The target was an aminoacyl-tRNA synthetase from Burkholderiales.

Target sequence, possibly a single domain (residues cited without a prefix): MRMNDQEYFRSCIAKERHLAQLLGHQHIEECYESAGTLWDNAQALPQWTRDWGACGSLMTRFGITVVYGKESGQPETSFATMGSTVVHFADHPNRDRAVMFGIVREVVFLLEHGKAAKAAPETSSGLS

Starting antibody Fv (heavy chain H: and light chain L:, each numbered sequentially): VH: EVQLVQSGAEVKKPGSSVKVSCKASGGSLRNDSFSWVRQAPGQGLEWMGVIFPKFGITDYAQKFQGRVTITADESTSTAYMELSSLRSEDTAVYYCARYGLGPGGKLFSYWGQGTLVTVSS VL: NFMLTQPHSVSESPGKTVTISCTRSSGNIGDSSVQWYQQRPGSAPTTVIYRSKYRPSGVPDRFSGSIDSSSNSASLTISGLKTEDEADYYCQSGELSRLVRVFGGGTKLTVL

All structures and binding effects described here were computed, and only experiments could confirm them.

The first variant combined L:Q35K/L:R51F/L:S97V. In the starting design, L:Q35 hydrogen-bonded to target E33, while L:R51 formed a salt bridge with E29, lay against C31 and W39, and hydrogen-bonded to the N41 backbone. L:S97 had no consistent partner. Predicted affinity fell, and the replacements were discarded. The complex could not be modelled reliably, but phenylalanine cannot reproduce arginine's charge or hydrogen bonds, which may have contributed.

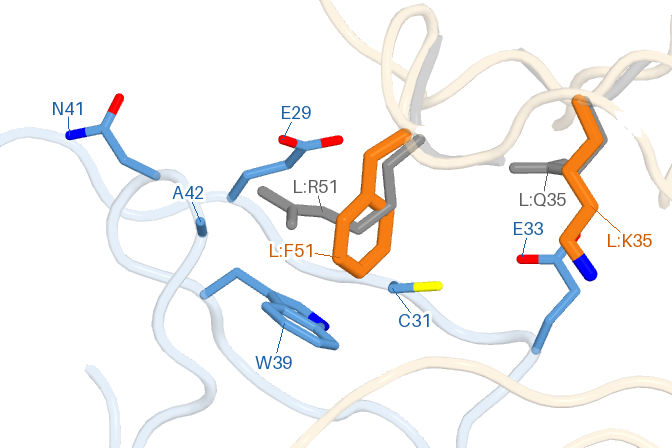
L:R51F and L:Q35K are overlaid on the earlier pose near E29, C31, E33, W39 and N41, with old side chains gray, new ones orange and target residues blue. Only one of the repeated predictions is pictured each time, with dashes for its possible hydrogen bonds; the text counts only contacts that most of the models share.

H:L101S/L:S33Y replaced a leucine that rested on S34, T37 and W39 and a serine that grazed E29, E30 and C31. The result was a large predicted loss. No dependable structure emerged, so either the removal of nonpolar surface or crowding by the tyrosine could have been responsible.

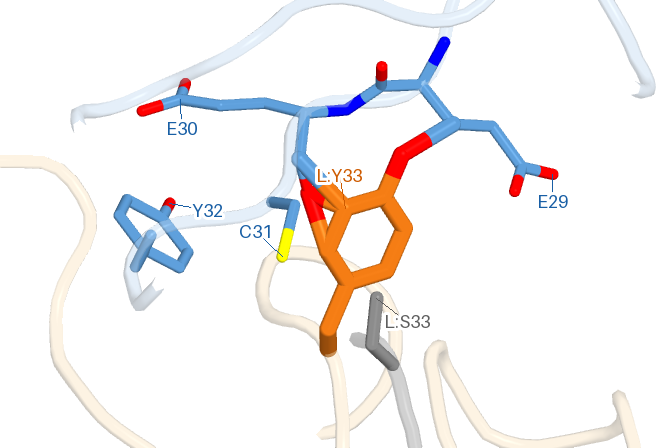
L:S33Y is shown beside target E29, E30, C31 and Y32.

L:R51V changed only the CDR-L2 arginine that engaged E29, C31, W39 and N41. This variant was a poorer predicted binder. Its placement was uncertain, but the single replacement suggested that the site favored a long, positive side chain. Valine can neither pair with E29 nor donate a side-chain hydrogen bond to N41.

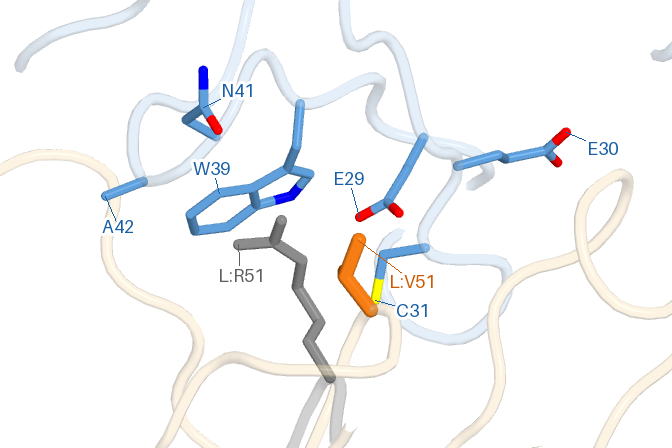
L:R51V is shown with target E29, C31, W39 and N41.

H:F55Y added a hydroxyl to a CDR-H2 ring that lay against F9, R50 and R97. Predicted affinity rose, and the variant became the parent sequence, the basis for further replacements. Tyrosine kept the same partners, so the contacts did not explain the gain, although a polar ring edge may suit the neighboring arginines.

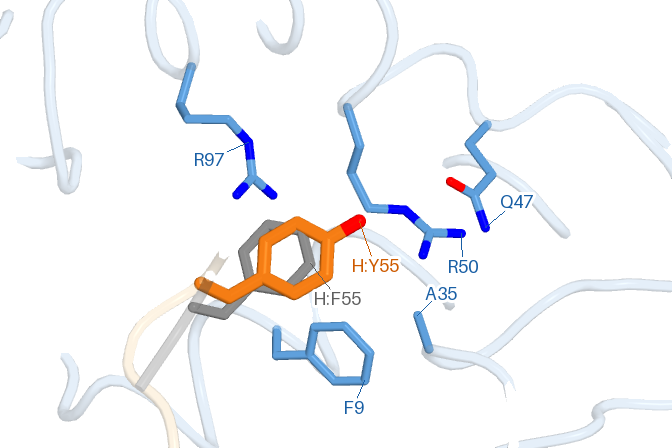
H:F55Y is shown among target F9, R50 and R97.

In H:S33V/H:T58Q/L:R98I, the original serine hydrogen-bonded to the E33 backbone, the threonine bonded to Q6 through its own backbone, and the arginine only brushed Y32. The predicted effect was positive, and all three were carried forward. The new residues made only glancing contacts: H:V33 with Y32, E33 and A35, H:Q58 with Q6, and L:I98 with R10. Elsewhere, H:L107 settled against E33 and L:L96 against E30, so the benefit may have come from a shift in overall fit.

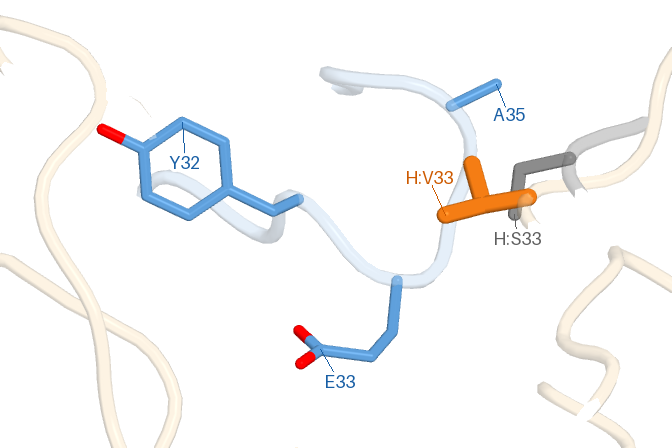
H:S33V is shown next to target Y32, E33 and A35.

L:S97L/L:I98R/L:R101Y altered CDR-L3. The L:S97 backbone had been hydrogen-bonded to R10, L:I98 had skimmed that residue, and L:R101 had lain against Y32 and E33, forming a salt bridge with the latter. The variant was a better predicted binder and became the parent sequence. L:L97 now covered R10 and A14 on a target helix, L:Y101 kept the packing and hydrogen-bonded to E33, and the restored L:R98 had no lasting contact. H:V33 gained packing with E33 and S34, and H:D59 a hydrogen bond to Y32, while L:R51 lost its packing with C31 and L:L99 with Y32. Added nonpolar contact with the helix plausibly helped.

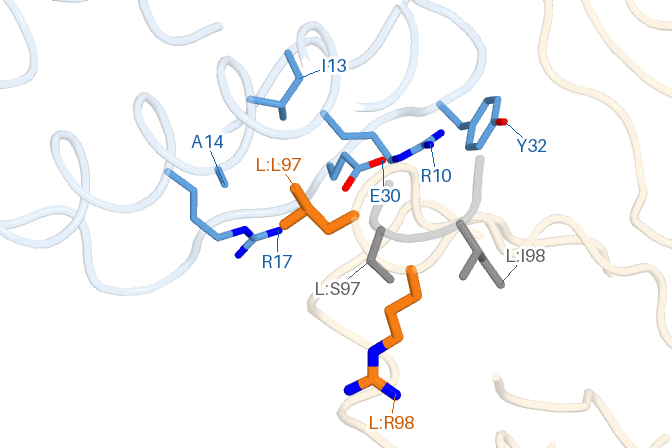
L:S97L and L:I98R are shown with target R10, I13, A14 and Y32.

Next came H:Y55Q/L:L99Y. The tyrosine had contacted F9 and R50, hydrogen-bonding to the latter, and the leucine had rested on R10. The pair gave a predicted gain and entered the parent sequence. H:Q55 retained only F9, whereas L:Y99 spanned Q6 and R10. L:L96 also gained packing with R10, and the L:L97 backbone bonded to E30. A closer fit of CDR-L3 may have outweighed the lost R50 contact, though the replacements were not tested separately.

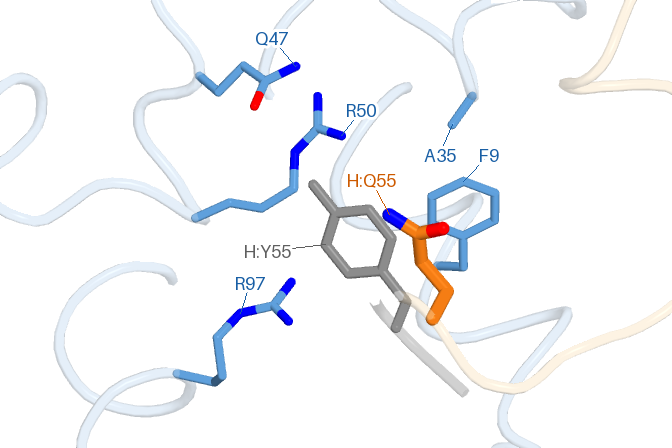
H:Y55Q is shown near target F9, R50 and R97.

H:F52W/H:Q55W enlarged two CDR-H2 residues, the first of which touched Y32 and A35 and the second F9. Predicted affinity was lower, so the parent sequence stood. H:W52 additionally reached F9, H:W55 reached R50, and H:W47 met Y32, but H:I57 lost its packing with Q6 and H:L107 with E33. The two bulky indoles may have made their contacts at the expense of the surrounding fit.

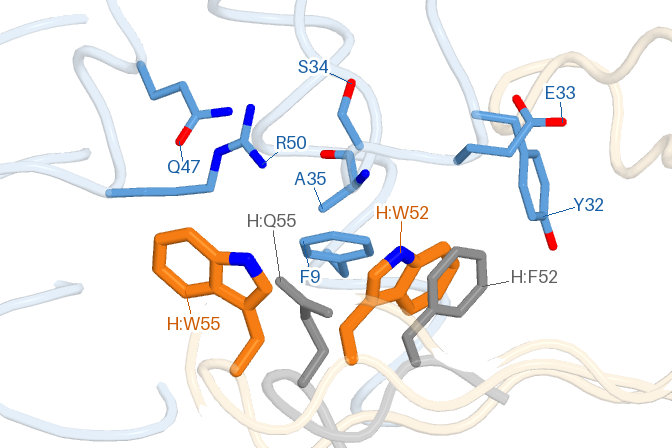
H:F52W and H:Q55W are shown with target F9, Y32, A35 and R50.

H:Y99F/L:R51N/L:V100A replaced a tyrosine lying against E33, the arginine that engaged E29, W39 and N41, and a valine at the fringe of Y32. Predicted affinity fell sharply. There was no trustworthy model of the complex. Asparagine is short and neutral, so loss of the E29 salt bridge was a likely contributor, consistent with the other replacements of L:R51.

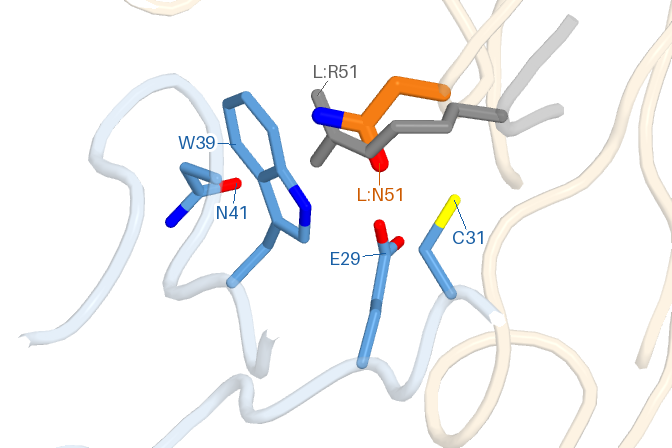
L:R51N is shown beside target E29, C31, W39 and N41.

In H:F52I/H:Y99F/L:Y99L, the outgoing residues contacted Y32 and A35 (H:F52), E33 (H:Y99), and Q6 and R10 (L:Y99). This was a much poorer predicted binder. H:F99 still met E33, but H:I52 kept only A35 and L:L99 only R10. Exchanging two aromatic rings for smaller aliphatic groups probably cost more than was recovered by new packing elsewhere with C31, S34 and W39.

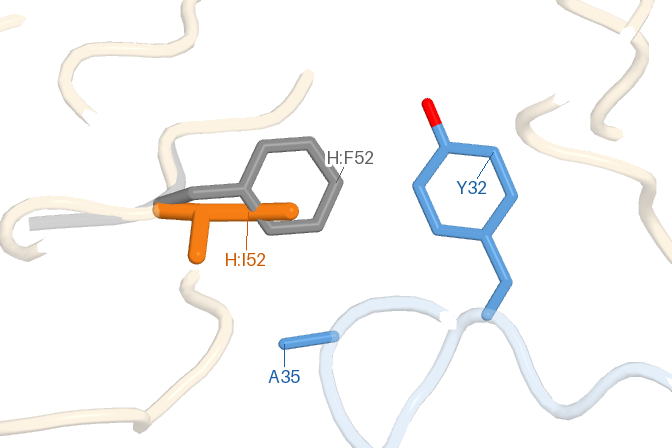
H:F52I is shown with target Y32 and A35.

L:D31S/L:Y99L exchanged a CDR-L1 aspartate that formed a salt bridge with R17, together with the tyrosine on Q6 and R10. The predicted effect was negative. L:S31 preserved a backbone hydrogen bond to E30 but not the salt bridge, and L:L99 only grazed R10 and Y32. Nearby, L:S33 lost hydrogen bonds to E29 and E30. Both the missing charge and the reduced coverage of the helix may have mattered.

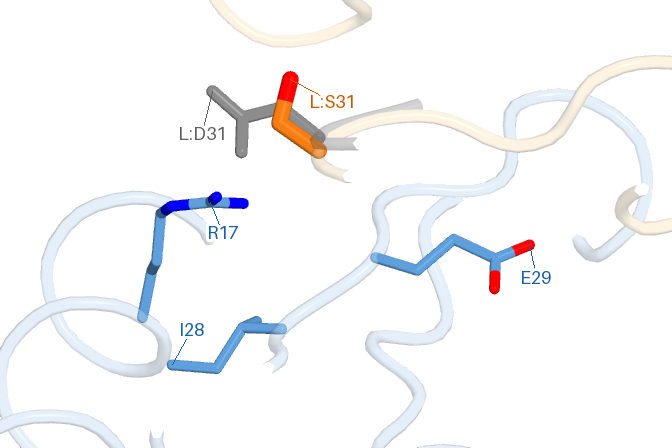
L:D31S is shown near target R17, I28 and E29.

L:D31S/L:L97S paired the same replacement opposite R17 with that of the leucine covering R10, I13 and A14. The outcome was a predicted loss. L:S31 bonded to R17 through its backbone, and L:S97 hydrogen-bonded to E30 but did not pack against the helix. These polar contacts apparently could not make up for an ion pair and a nonpolar patch.

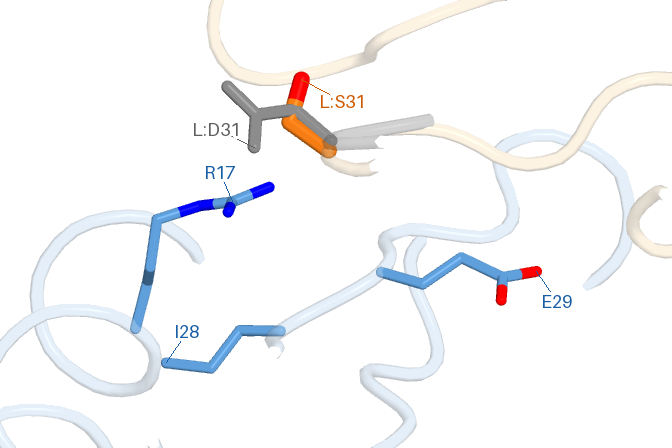
L:D31S is drawn for this variant with target R17, I28 and E29.

H:Q55Y/L:S33G/L:Y99L changed the glutamine on F9, the tyrosine on Q6 and R10, and a serine that nestled against E29 and C31 while hydrogen-bonding to E29 and the E30 backbone. Predicted affinity was far lower. H:Y55 regained R50, but L:G33 offered only backbone bonds, L:L99 scarcely reached Y32, and the bonds from H:D59 to Y32 and L:L96 to R10 disappeared. Since H:Y55 had been acceptable earlier, the light-chain replacements were the likelier causes, with glycine removing a hydroxyl and perhaps loosening the loop.

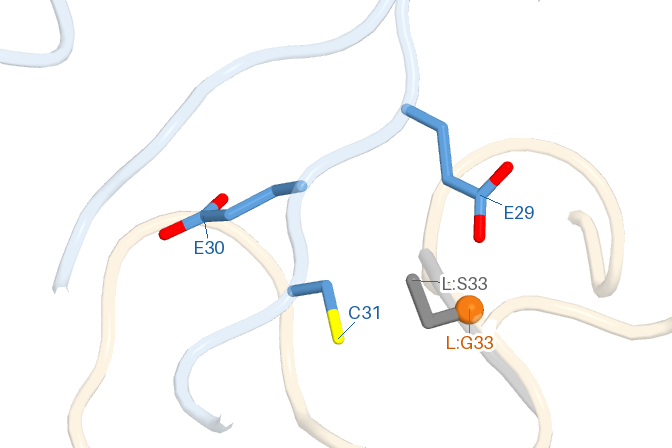
L:S33G is shown against target E29, E30 and C31.

H:Y99F/L:L96I/L:Y101N involved two tyrosines touching E33, of which L:Y101 also hydrogen-bonded to it and contacted Y32. L:L96 sat among F9, R10 and Y32, with backbone bonds to R10 and E30. Predicted affinity was essentially unchanged, and the parent sequence was retained. H:F99 and L:I96 reproduced their predecessors' contacts, while L:N101 kept only Y32. New heavy-chain packing with Y32 and W39 may have offset losses at D5, Q6, F9 and E33.

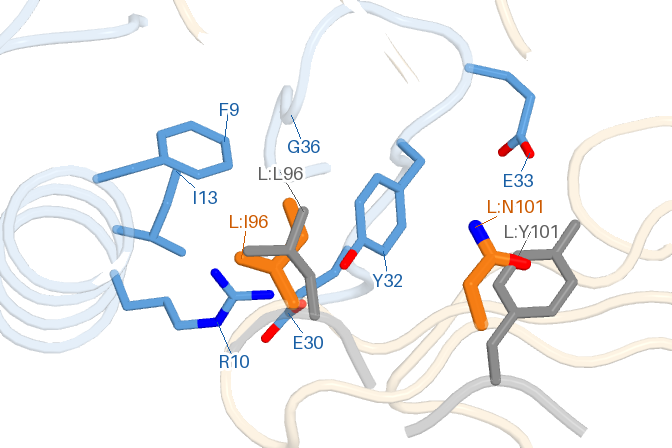
L:L96I and L:Y101N are shown among target F9, R10, E30, Y32 and E33.

L:L96Y/L:Y101T again replaced the leucine among F9, R10 and Y32 and the tyrosine on Y32 and E33. A large predicted loss followed. L:Y96 lay instead against R17 and E30, hydrogen-bonding to R17, and the leucine's backbone bonds were gone. L:T101 made only marginal contact, and L:L97 lost its packing with R10. Because isoleucine and asparagine had been tolerated at these positions, a ring too large for the leucine's site was a plausible explanation, although threonine may have contributed.

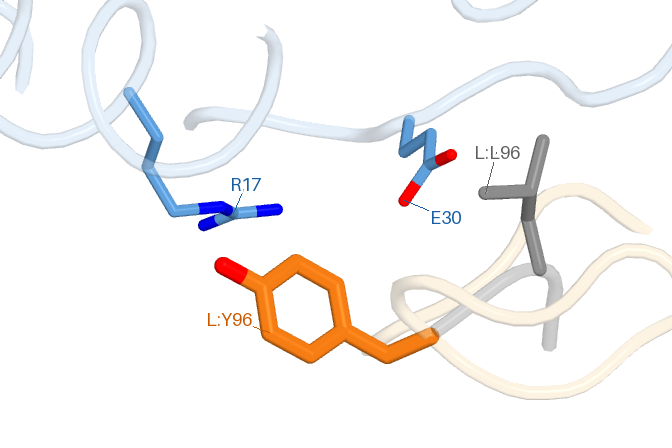
L:L96Y is shown with target R17 and E30, with the earlier binder overlaid on the new pose.

The best design overall was the parent sequence established by H:Y55Q/L:L99Y. It differed from the start by H:S33V/H:F55Q/H:T58Q/L:S97L/L:L99Y/L:R101Y and was a far better predicted binder, with a confidently modelled interface.

Final sequence: VH: EVQLVQSGAEVKKPGSSVKVSCKASGGSLRNDVFSWVRQAPGQGLEWMGVIFPKQGIQDYAQKFQGRVTITADESTSTAYMELSSLRSEDTAVYYCARYGLGPGGKLFSYWGQGTLVTVSS VL: NFMLTQPHSVSESPGKTVTISCTRSSGNIGDSSVQWYQQRPGSAPTTVIYRSKYRPSGVPDRFSGSIDSSSNSASLTISGLKTEDEADYYCQSGELLRYVYVFGGGTKLTVL

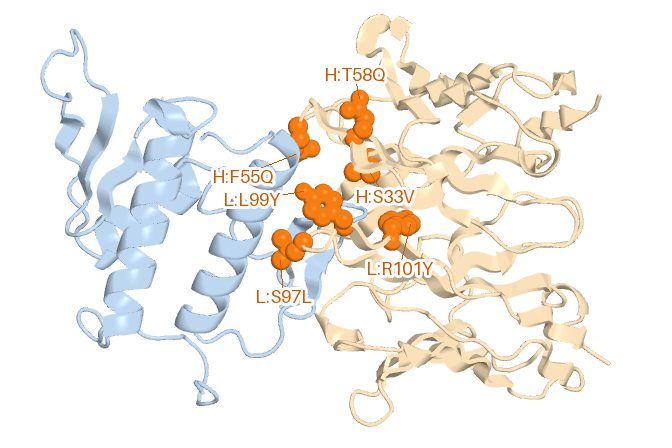
The final complex is shown with the target pale blue, the binder pale orange and side chains that differ from the start as orange spheres.

Taken together, the predictions favored a binder that gripped both the target's E29 to A35 segment and the helical face from D5 to R17. The clearest requirement was a long, positive side chain at L:R51, opposite E29 and W39. Evidence from combined replacements also supported an acid at L:D31 facing R17 and a small hydrogen-bonding residue at L:S33 beside E29 and E30. Along the helix, the predictions preferred aliphatic side chains at L:L96 and L:L97 and an aromatic one at L:Y99. Around Y32 to A35, they favored phenylalanine at H:F52, with H:V33 packing nearby and neutral donors such as L:Q35 sufficient for E33.

The H:Y99 hydroxyl and L:Y101 ring appeared dispensable in one combination, and the best residue in place of H:F55 remained unsettled. The predictions argued against removing the charged partners of E29 and R17, shrinking the side chains covering the helix, or combinations that put tyrosine at L:S33 or L:L96 or paired tryptophans in CDR-H2.